Scientist: The target is a VOC domain-containing protein from Chloroflexota: MYVKAISWMGVKTEKFDELTRFFREVLNLPVMSEERDFVVFQLPNKDQVEVFGPSGPNQDFVPDSPVCGFLVDDIEQARDELIQAGIELVGPLQRVPDGYAWQHFRGPNGTLYEVTYDPERS

The starting minibinder is: MTEEEILEEFVSESFEILSKFAKEGNVKKLFDVFVEAQKTVEKFPVSDEYKKYQKKRLKLYLRAVFRFNYFDEEDIEEYFKEN

Predicted structure:
């Protein structure tokens, strides 16, 4: 696979207001979308930082630590290369109607990551 | 209410419906609601810039409700065969 960027980072926290204030006011990240317990920041280069609060989109199994997405152009090839390397996939390949797709996996240390396909960045 | 305020309220209501169907594990209804919401936003009498903004918010929210729920791959594949 060819990794183009770390294009997405997601974090779930019980300190939603505190973390979003830090990203907005200290790191000066531009807000792309804001809802109760869900904020998307979009950097000038189109990379995204997402914050999930406890009552946001229902994601009971999101870990405490950030999850990073590695941007690829061929998500199926990337998934096959992870399998061939003996990496544990988490769930099946997921995609939505606009063509955005991802495959979660555990690194060899057990940390959750993803490979991501974004049709607007291919 | 202005047209922008009406559209904002429609999008917020759509988020609640998307969350509901994601929680139920109903991939077809989840994607159908998203697709119909995109079409509805496009028809509103507001600027193209505001439509693009609200359509992007719907995309971001759909990704969020979907991302860590690990829906059945067969349900996803069936949707894309039919659509």
């Amino acid at each position: 696979m060819y990794v183009k960027a770390i294009s997405w980072m997601g974090v779930k926290t019980e300190k939603f207001d505190e973390l979003t204030r830090f990203f907005r006011e200290v790191l000066n990240l531009p807000v792309m979308s804001e809802e109760r317990d869900f904020v998307v920041f979009q950097l000038p280069n189109k990379d995204q930082v997402e914050v999930f609060g406890p009552s946001g989109p229902n994601q009971d199994f999101v870990p405490d630590s950030p999850v990073c997405g590695f941007l690829v152009d061929d998500i199926e090839q990337a998934r096959d290369e992870l399998i061939q390397a003996g990496i544990e996939l988490v769930g099946p390949l997921q995609r939505v109607p606009d063509g955005y797709a991802w495959q979660h996996f555990r690194g060899p240390n057990g940390t959750l990551y993803e490979v991501t396909y974004d049709p607007e960045r291919s | 209410m202005t047209e922008e305020e009406i559209l904002e309220e429609f999008v917020s209501e759509s988020f609640e419906i998307l969350s509901k169907f994601a929680k139920e594990g109903n991939v077809k209804k989840l994607f159908d609601v998203f697709v119909e919401a995109q079409k509805t936003v496009e028809k509103f009498p507001v600027s193209d810039e505001y439509k693009k903004y609200q359509k992007k918010r719907l995309k971001l929210y759909l990704r969020a409700v979907f991302r860590f729920n690990y829906f059945d791959e067969e349900d996803i594949e069936e949707y894309f065969k039919e659509n």

Colleague: All structures and binding effects here are computed predictions, not measurements.

Scientist: What does Lys23→Ile/Lys59→Ile/Arg63→Lys/Phe80→Asp do? Binder Lys59 and Arg63 form salt bridges with target Glu120 and Asp98, and Phe80 rests on target Arg95, Val96 and Pro97.

Colleague: It ranks lower than the start, which remains our reference. Both bridges and the Phe80 packing disappear, probably outweighing Ile23's new contact with target Pro57.

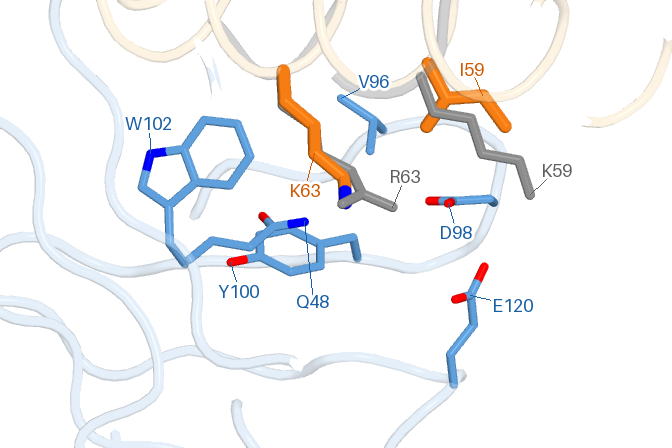
Arg63→Lys/Lys59→Ile near target Asp98, Tyr100 and Glu120, with old side chains gray, new ones orange and target residues blue. These views use one predicted model apiece and draw its polar contacts as dashes; the description keeps to bonds found in a majority of the models.

Scientist: And Lys56→Ile/Leu60→Ser/Ala64→Leu/Arg67→Val? Arg67 lies against target Trp8, Tyr100 and Trp102 and pairs with Glu114.

Colleague: That comes out far behind in the prediction. Val67 touches target Trp8 and Phe52 but loses arginine's hydrogen bonds and salt bridge, while Ile56 cannot pair with target Glu120. Losing positive charges beside these acids is a plausible cause.

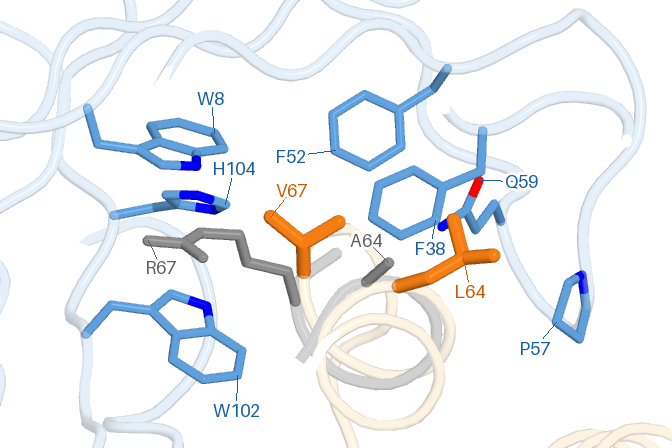
Arg67→Val/Ala64→Leu near target Trp8, Phe38 and Phe52.

Scientist: What about Phe31→Trp/Tyr53→Phe/Arg63→Lys/Asn69→Thr? Phe31 covers target Val96 and Pro97, and Arg63 pairs with target Asp98.

Colleague: It is predicted to bind worse. Trp31 keeps only Pro97, and Lys63 again misses Asp98, although binder Lys59 picks it up. Arginine's longer reach may matter at 63.

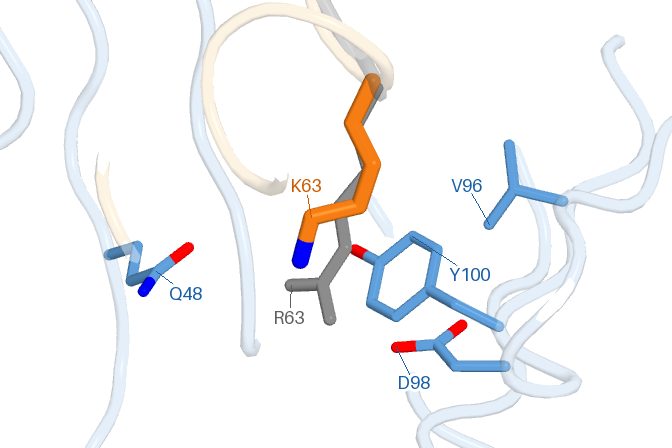
Arg63→Lys near target Val96, Asp98 and Tyr100.

Scientist: How does Phe34→Asp/Tyr53→Pro/Arg67→Pro/Ile76→Phe fare? Phe34 touches target Pro97, and Arg67 occupies the target's aromatic pocket.

Colleague: It ranks far lower, and the binder cannot be placed reliably, so there are no contacts to interpret. The prolines probably disrupt its third helix, which carries much of the interface.

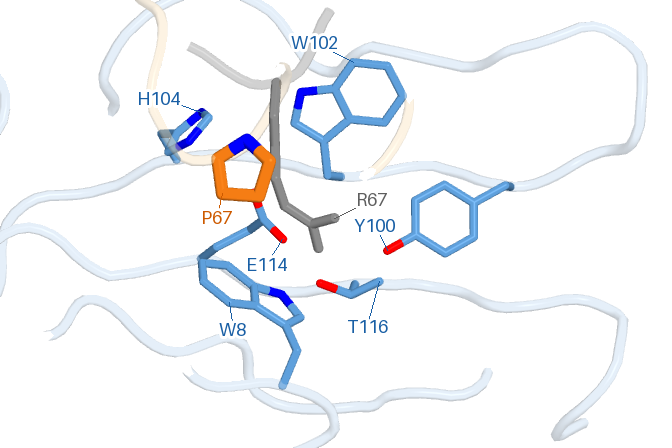
Arg67→Pro with target Trp8, Trp102 and Glu114.

Scientist: And Arg63→Ile/Phe80→Tyr? Both original residues contact the target stretch from Arg95 to Tyr100.

Colleague: The pair is predicted to be harmful. Tyr80 gains hydrogen bonds to the target backbone, and Ile63 sits against target Val96 and Tyr100. But position 63 again loses its salt bridge, suggesting that packing alone is insufficient there.

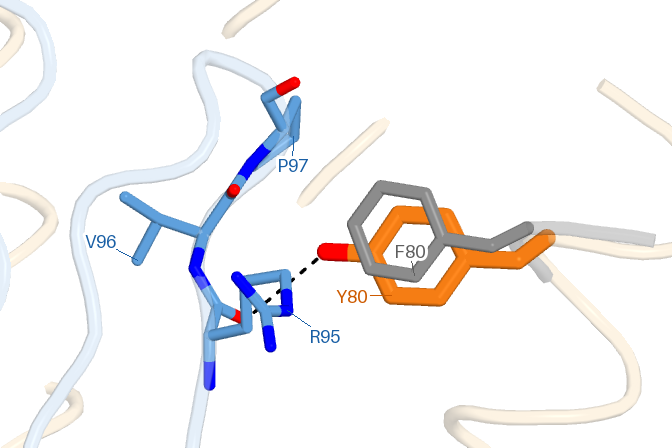
Phe80→Tyr near target Arg95, Val96 and Pro97.

Scientist: What about Phe15→Lys/Val65→Ser? Phe15 leans on target Glu35, and Val65 on target Pro57.

Colleague: This comes out ahead in the prediction and becomes the reference. Lys15 keeps the Glu35 contact and adds a salt bridge, while Ser65 only grazes target Pro57 and Asn58. A positive charge probably suits that acid better than a ring, though neither replacement is tested alone.

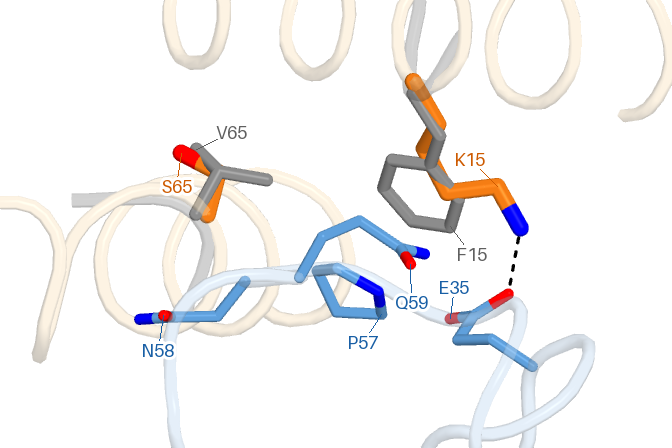
Phe15→Lys/Val65→Ser near target Glu35, Pro57 and Asn58.

Scientist: How about Phe31→Tyr/Phe71→Asp? Phe31 meets target Val96 and Pro97, while Phe71 just brushes target Pro92 and Gln94.

Colleague: The modelled interface deteriorates. Tyr31 trades Val96 packing for a hydrogen bond to the backbone of target Arg95, and Asp71 finds no lasting partner. The new bond may not repay the lost nonpolar contact.

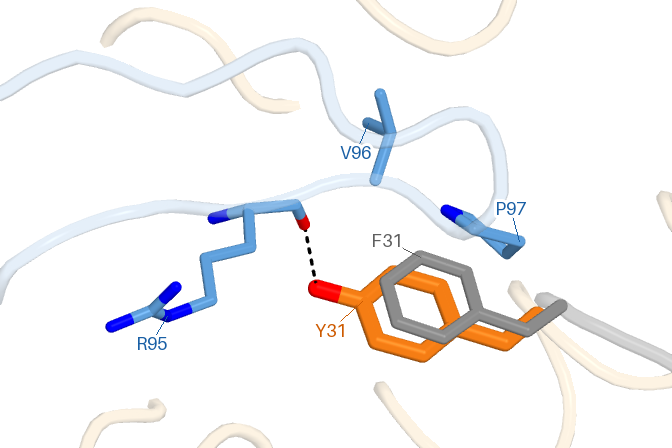
Phe31→Tyr near target Arg95, Val96 and Pro97.

Scientist: And Phe31→Ile/Phe66→Ala/Arg67→Glu/Glu77→Ile? Phe66 lies on target Gln94, Val96 and Trp102, and Arg67 pairs with target Glu114.

Colleague: That is predicted to bind much worse. Glu67 puts a negative charge near target Glu50 and Glu114, where repulsion is likely. The smaller Ile31 and Ala66 also give up packing on Val96.

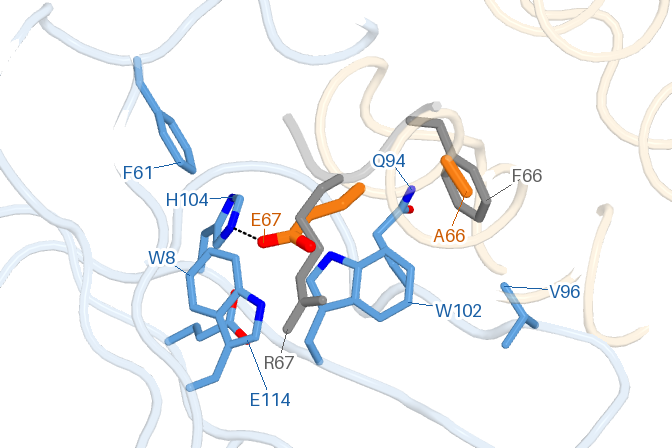
Arg67→Glu/Phe66→Ala near target Val96, Trp102 and Glu114.

Scientist: What does Val35→Tyr/Phe68→Tyr do? Val35 touches target Pro97, and Phe68 nestles among target Trp8, Asn58, Phe61, Val67 and His104.

Colleague: It falls far behind in the prediction. Tyr35 retains Pro97, but Tyr68 shifts toward target Phe52, Gln59 and Val62, keeping only His104 of its former partners. This largely nonpolar pocket may accommodate a hydroxyl poorly, though bulk at 35 could also contribute.

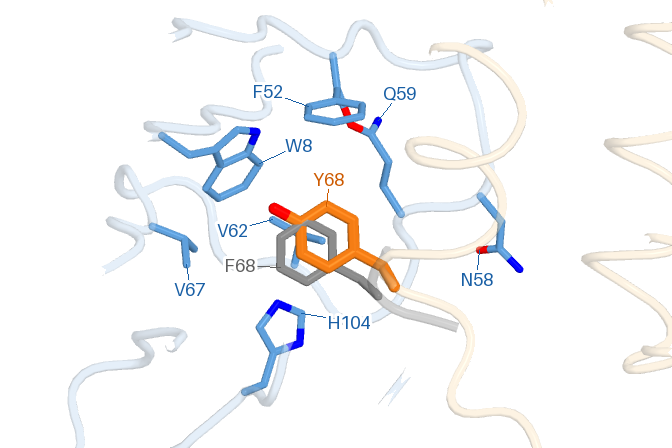
Phe68→Tyr near target Trp8, Phe52, Val67 and His104.

Scientist: And Arg63→Glu/Arg67→His? These arginines pair with target Asp98 and Glu114.

Colleague: The modelled interface deteriorates sharply. Glu63 faces Asp98 with a like charge, and His67 offers Glu114 a hydrogen bond instead of a salt bridge. Both changes probably weaken the charge match.

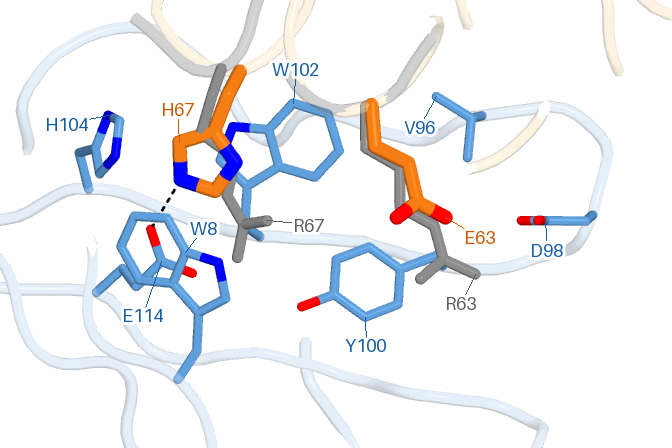
Arg67→His/Arg63→Glu near target Asp98, Trp102 and Glu114.

Scientist: What about Ser65→Thr/Glu73→Tyr? Ser65 skims target Pro57, while Glu73 pairs with target Arg79 and touches Pro92.

Colleague: This trial ranks lower. Thr65 settles against Pro57, and Tyr73 against target Pro92 and Leu93, but the Arg79 bridge is gone. That charge pair may be worth more than the added packing.

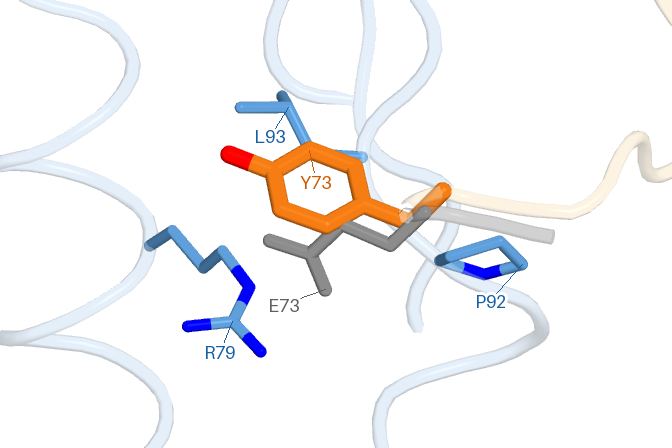
Glu73→Tyr near target Arg79, Pro92 and Leu93.

Scientist: How does Lys56→Ser/Arg67→Lys fare? Lys56 rests on target Met32, and Arg67 reaches past the target's aromatic rings to Glu114.

Colleague: It is predicted to be harmless, without displacing the reference. Ser56 hardly reaches Met32, but Lys67 preserves the salt bridge and contact with target Trp8 and Trp102. A long, positive side chain seems to be what that pocket needs.

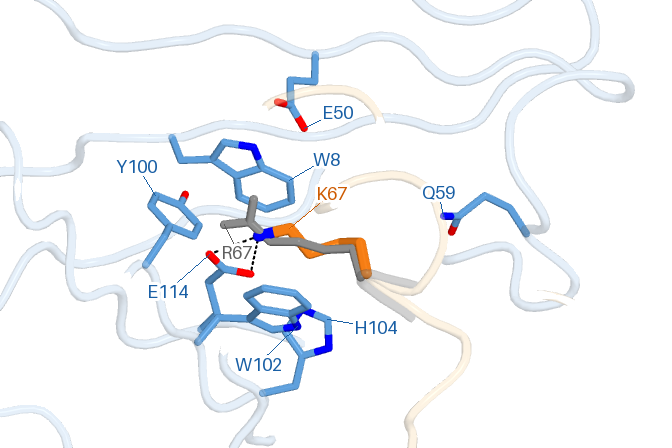
Arg67→Lys near target Trp8, Trp102 and Glu114.

Scientist: And Phe10→Tyr/Leu60→Tyr/Phe66→Met/Asn69→Ser? Leu60 touches target Met32 and Val40, Phe66 covers target Gln94, Val96 and Trp102, and Asn69 grazes target Asn58 and Asp60.

Colleague: The set is predicted to bind better and becomes the reference. Tyr60 adds target Phe38 and a hydrogen bond to Gln48, Met66 keeps Val96 and Trp102, and Tyr10 stays off the interface. Binder Ser69 and the Phe68 backbone both hydrogen-bond to Asp60. A firmer hold on that target loop may help, but no single replacement can take the credit.

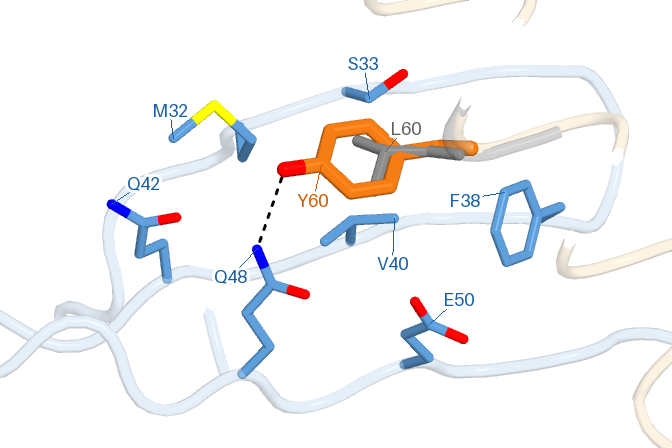
Leu60→Tyr near target Met32, Phe38, Val40 and Gln48.

Scientist: What about Ser12→Asn/Phe71→Leu? Ser12 has no regular target partner, and Phe71 makes a backbone hydrogen bond to target Gln94.

Colleague: It ranks about level, so the reference stands. Asn12 stays clear of the target, and Leu71 keeps the bond, presumably because a backbone interaction needs no ring.

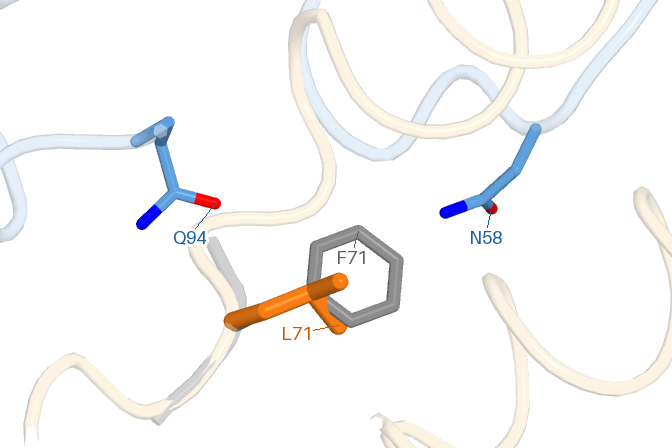
Phe71→Leu near target Asn58 and Gln94.

Scientist: And Phe21→Tyr/Tyr79→Trp? Phe21 lacks a stable target contact, and Tyr79 only brushes target Pro97.

Colleague: The modelled interface improves, and both replacements join the reference. Trp79 now lies against Pro97, as does binder Leu62. The larger ring plausibly covers the proline better, while contacts explain no contribution from Tyr21.

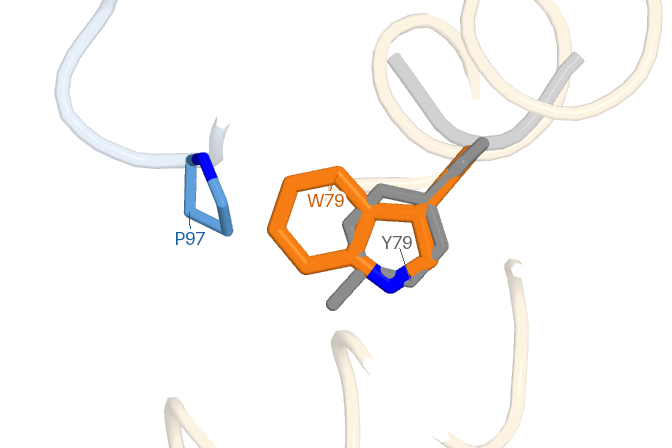
Tyr79→Trp beside target Pro97.

Scientist: How about Phe34→Leu/Val35→Ala/Tyr60→Phe/Leu62→Ile? Phe34, Val35 and Leu62 all touch target Pro97, and Tyr60 hydrogen-bonds to target Gln48.

Colleague: The prediction is essentially unchanged, and the reference stays. Ala35 and Ile62 let go of Pro97, while Phe60 keeps its packing without the hydrogen bond. Those particular contacts appear dispensable here.

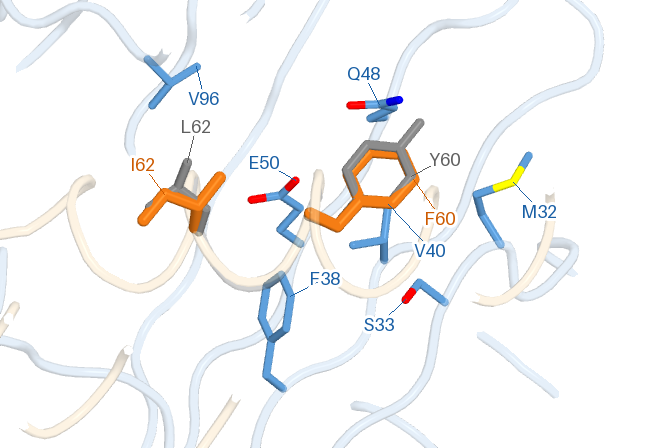
Tyr60→Phe/Leu62→Ile near target Phe38, Gln48 and Val96.

Scientist: What does Ala22→Val/Lys56→Arg/Tyr60→Asp/Phe71→Leu do? Ala22 touches target Asn58, Lys56 meets target Met32, and Tyr60 spans target Met32, Phe38, Val40 and Gln48.

Colleague: It comes out about even in the prediction and is not carried forward. Asp60 loses most of that packing but hydrogen-bonds to target Ser33. New salt bridges from binder Arg56 and Lys59 to target Glu120 and Asp98 may compensate, or the ring at 60 may simply matter little.

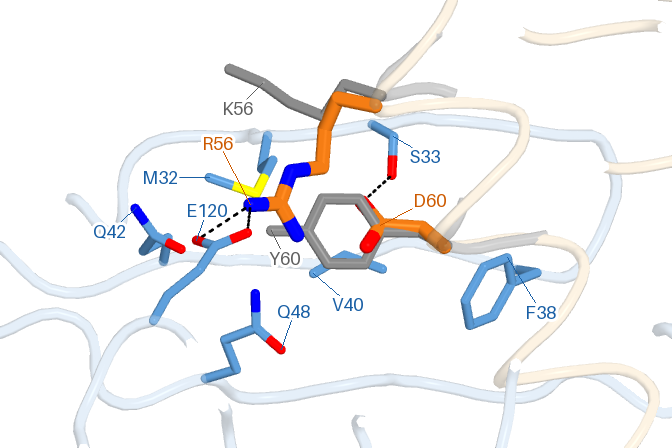
Tyr60→Asp/Lys56→Arg near target Ser33, Val40 and Glu120.

Scientist: Which design ranks highest overall?

Colleague: The one carrying Phe10→Tyr/Phe15→Lys/Phe21→Tyr/Leu60→Tyr/Val65→Ser/Phe66→Met/Asn69→Ser/Tyr79→Trp, which is predicted to bind far better than the start and has a confidently modelled interface: MTEEEILEEYVSESKEILSKYAKEGNVKKLFDVFVEAQKTVEKFPVSDEYKKYQKKRLKYYLRASMRFSYFDEEDIEEWFKEN

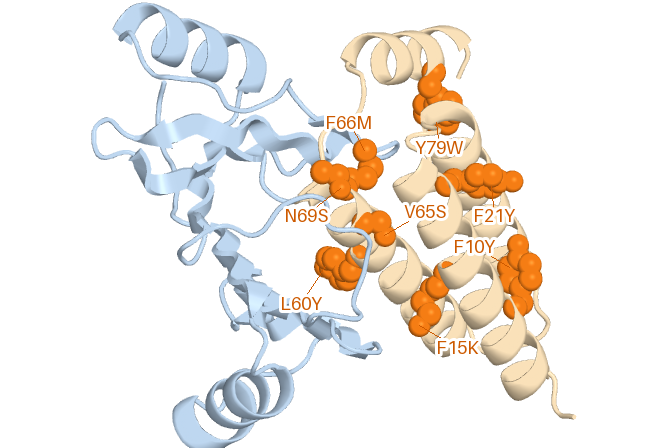
The final complex, with the target pale blue, the binder pale orange and side chains that differ from the start as orange spheres.

Scientist: So what does this target want from a binder?

Colleague: Because replacements come in groups, each preference is an inference. The predictions favor matched charges: arginine or lysine at 67 for target Glu114 and its aromatic neighbors, arginine at 63 for target Asp98, lysine at 15 for target Glu35, and glutamate at 73 for target Arg79.

They also favor binder Phe68 in the pocket by target Trp8 and Val67, binder Phe31, Trp79 and Phe80 around target Val96 and Pro97, and small polar residues at 65 and 69 along the target loop bearing Asn58 and Asp60. Binder positions 56 and 60 look tolerant, and 71 accepts leucine. The predictions argue against acids or uncharged residues at 63 and 67, a hydroxyl on the ring at 68, and prolines in the third helix.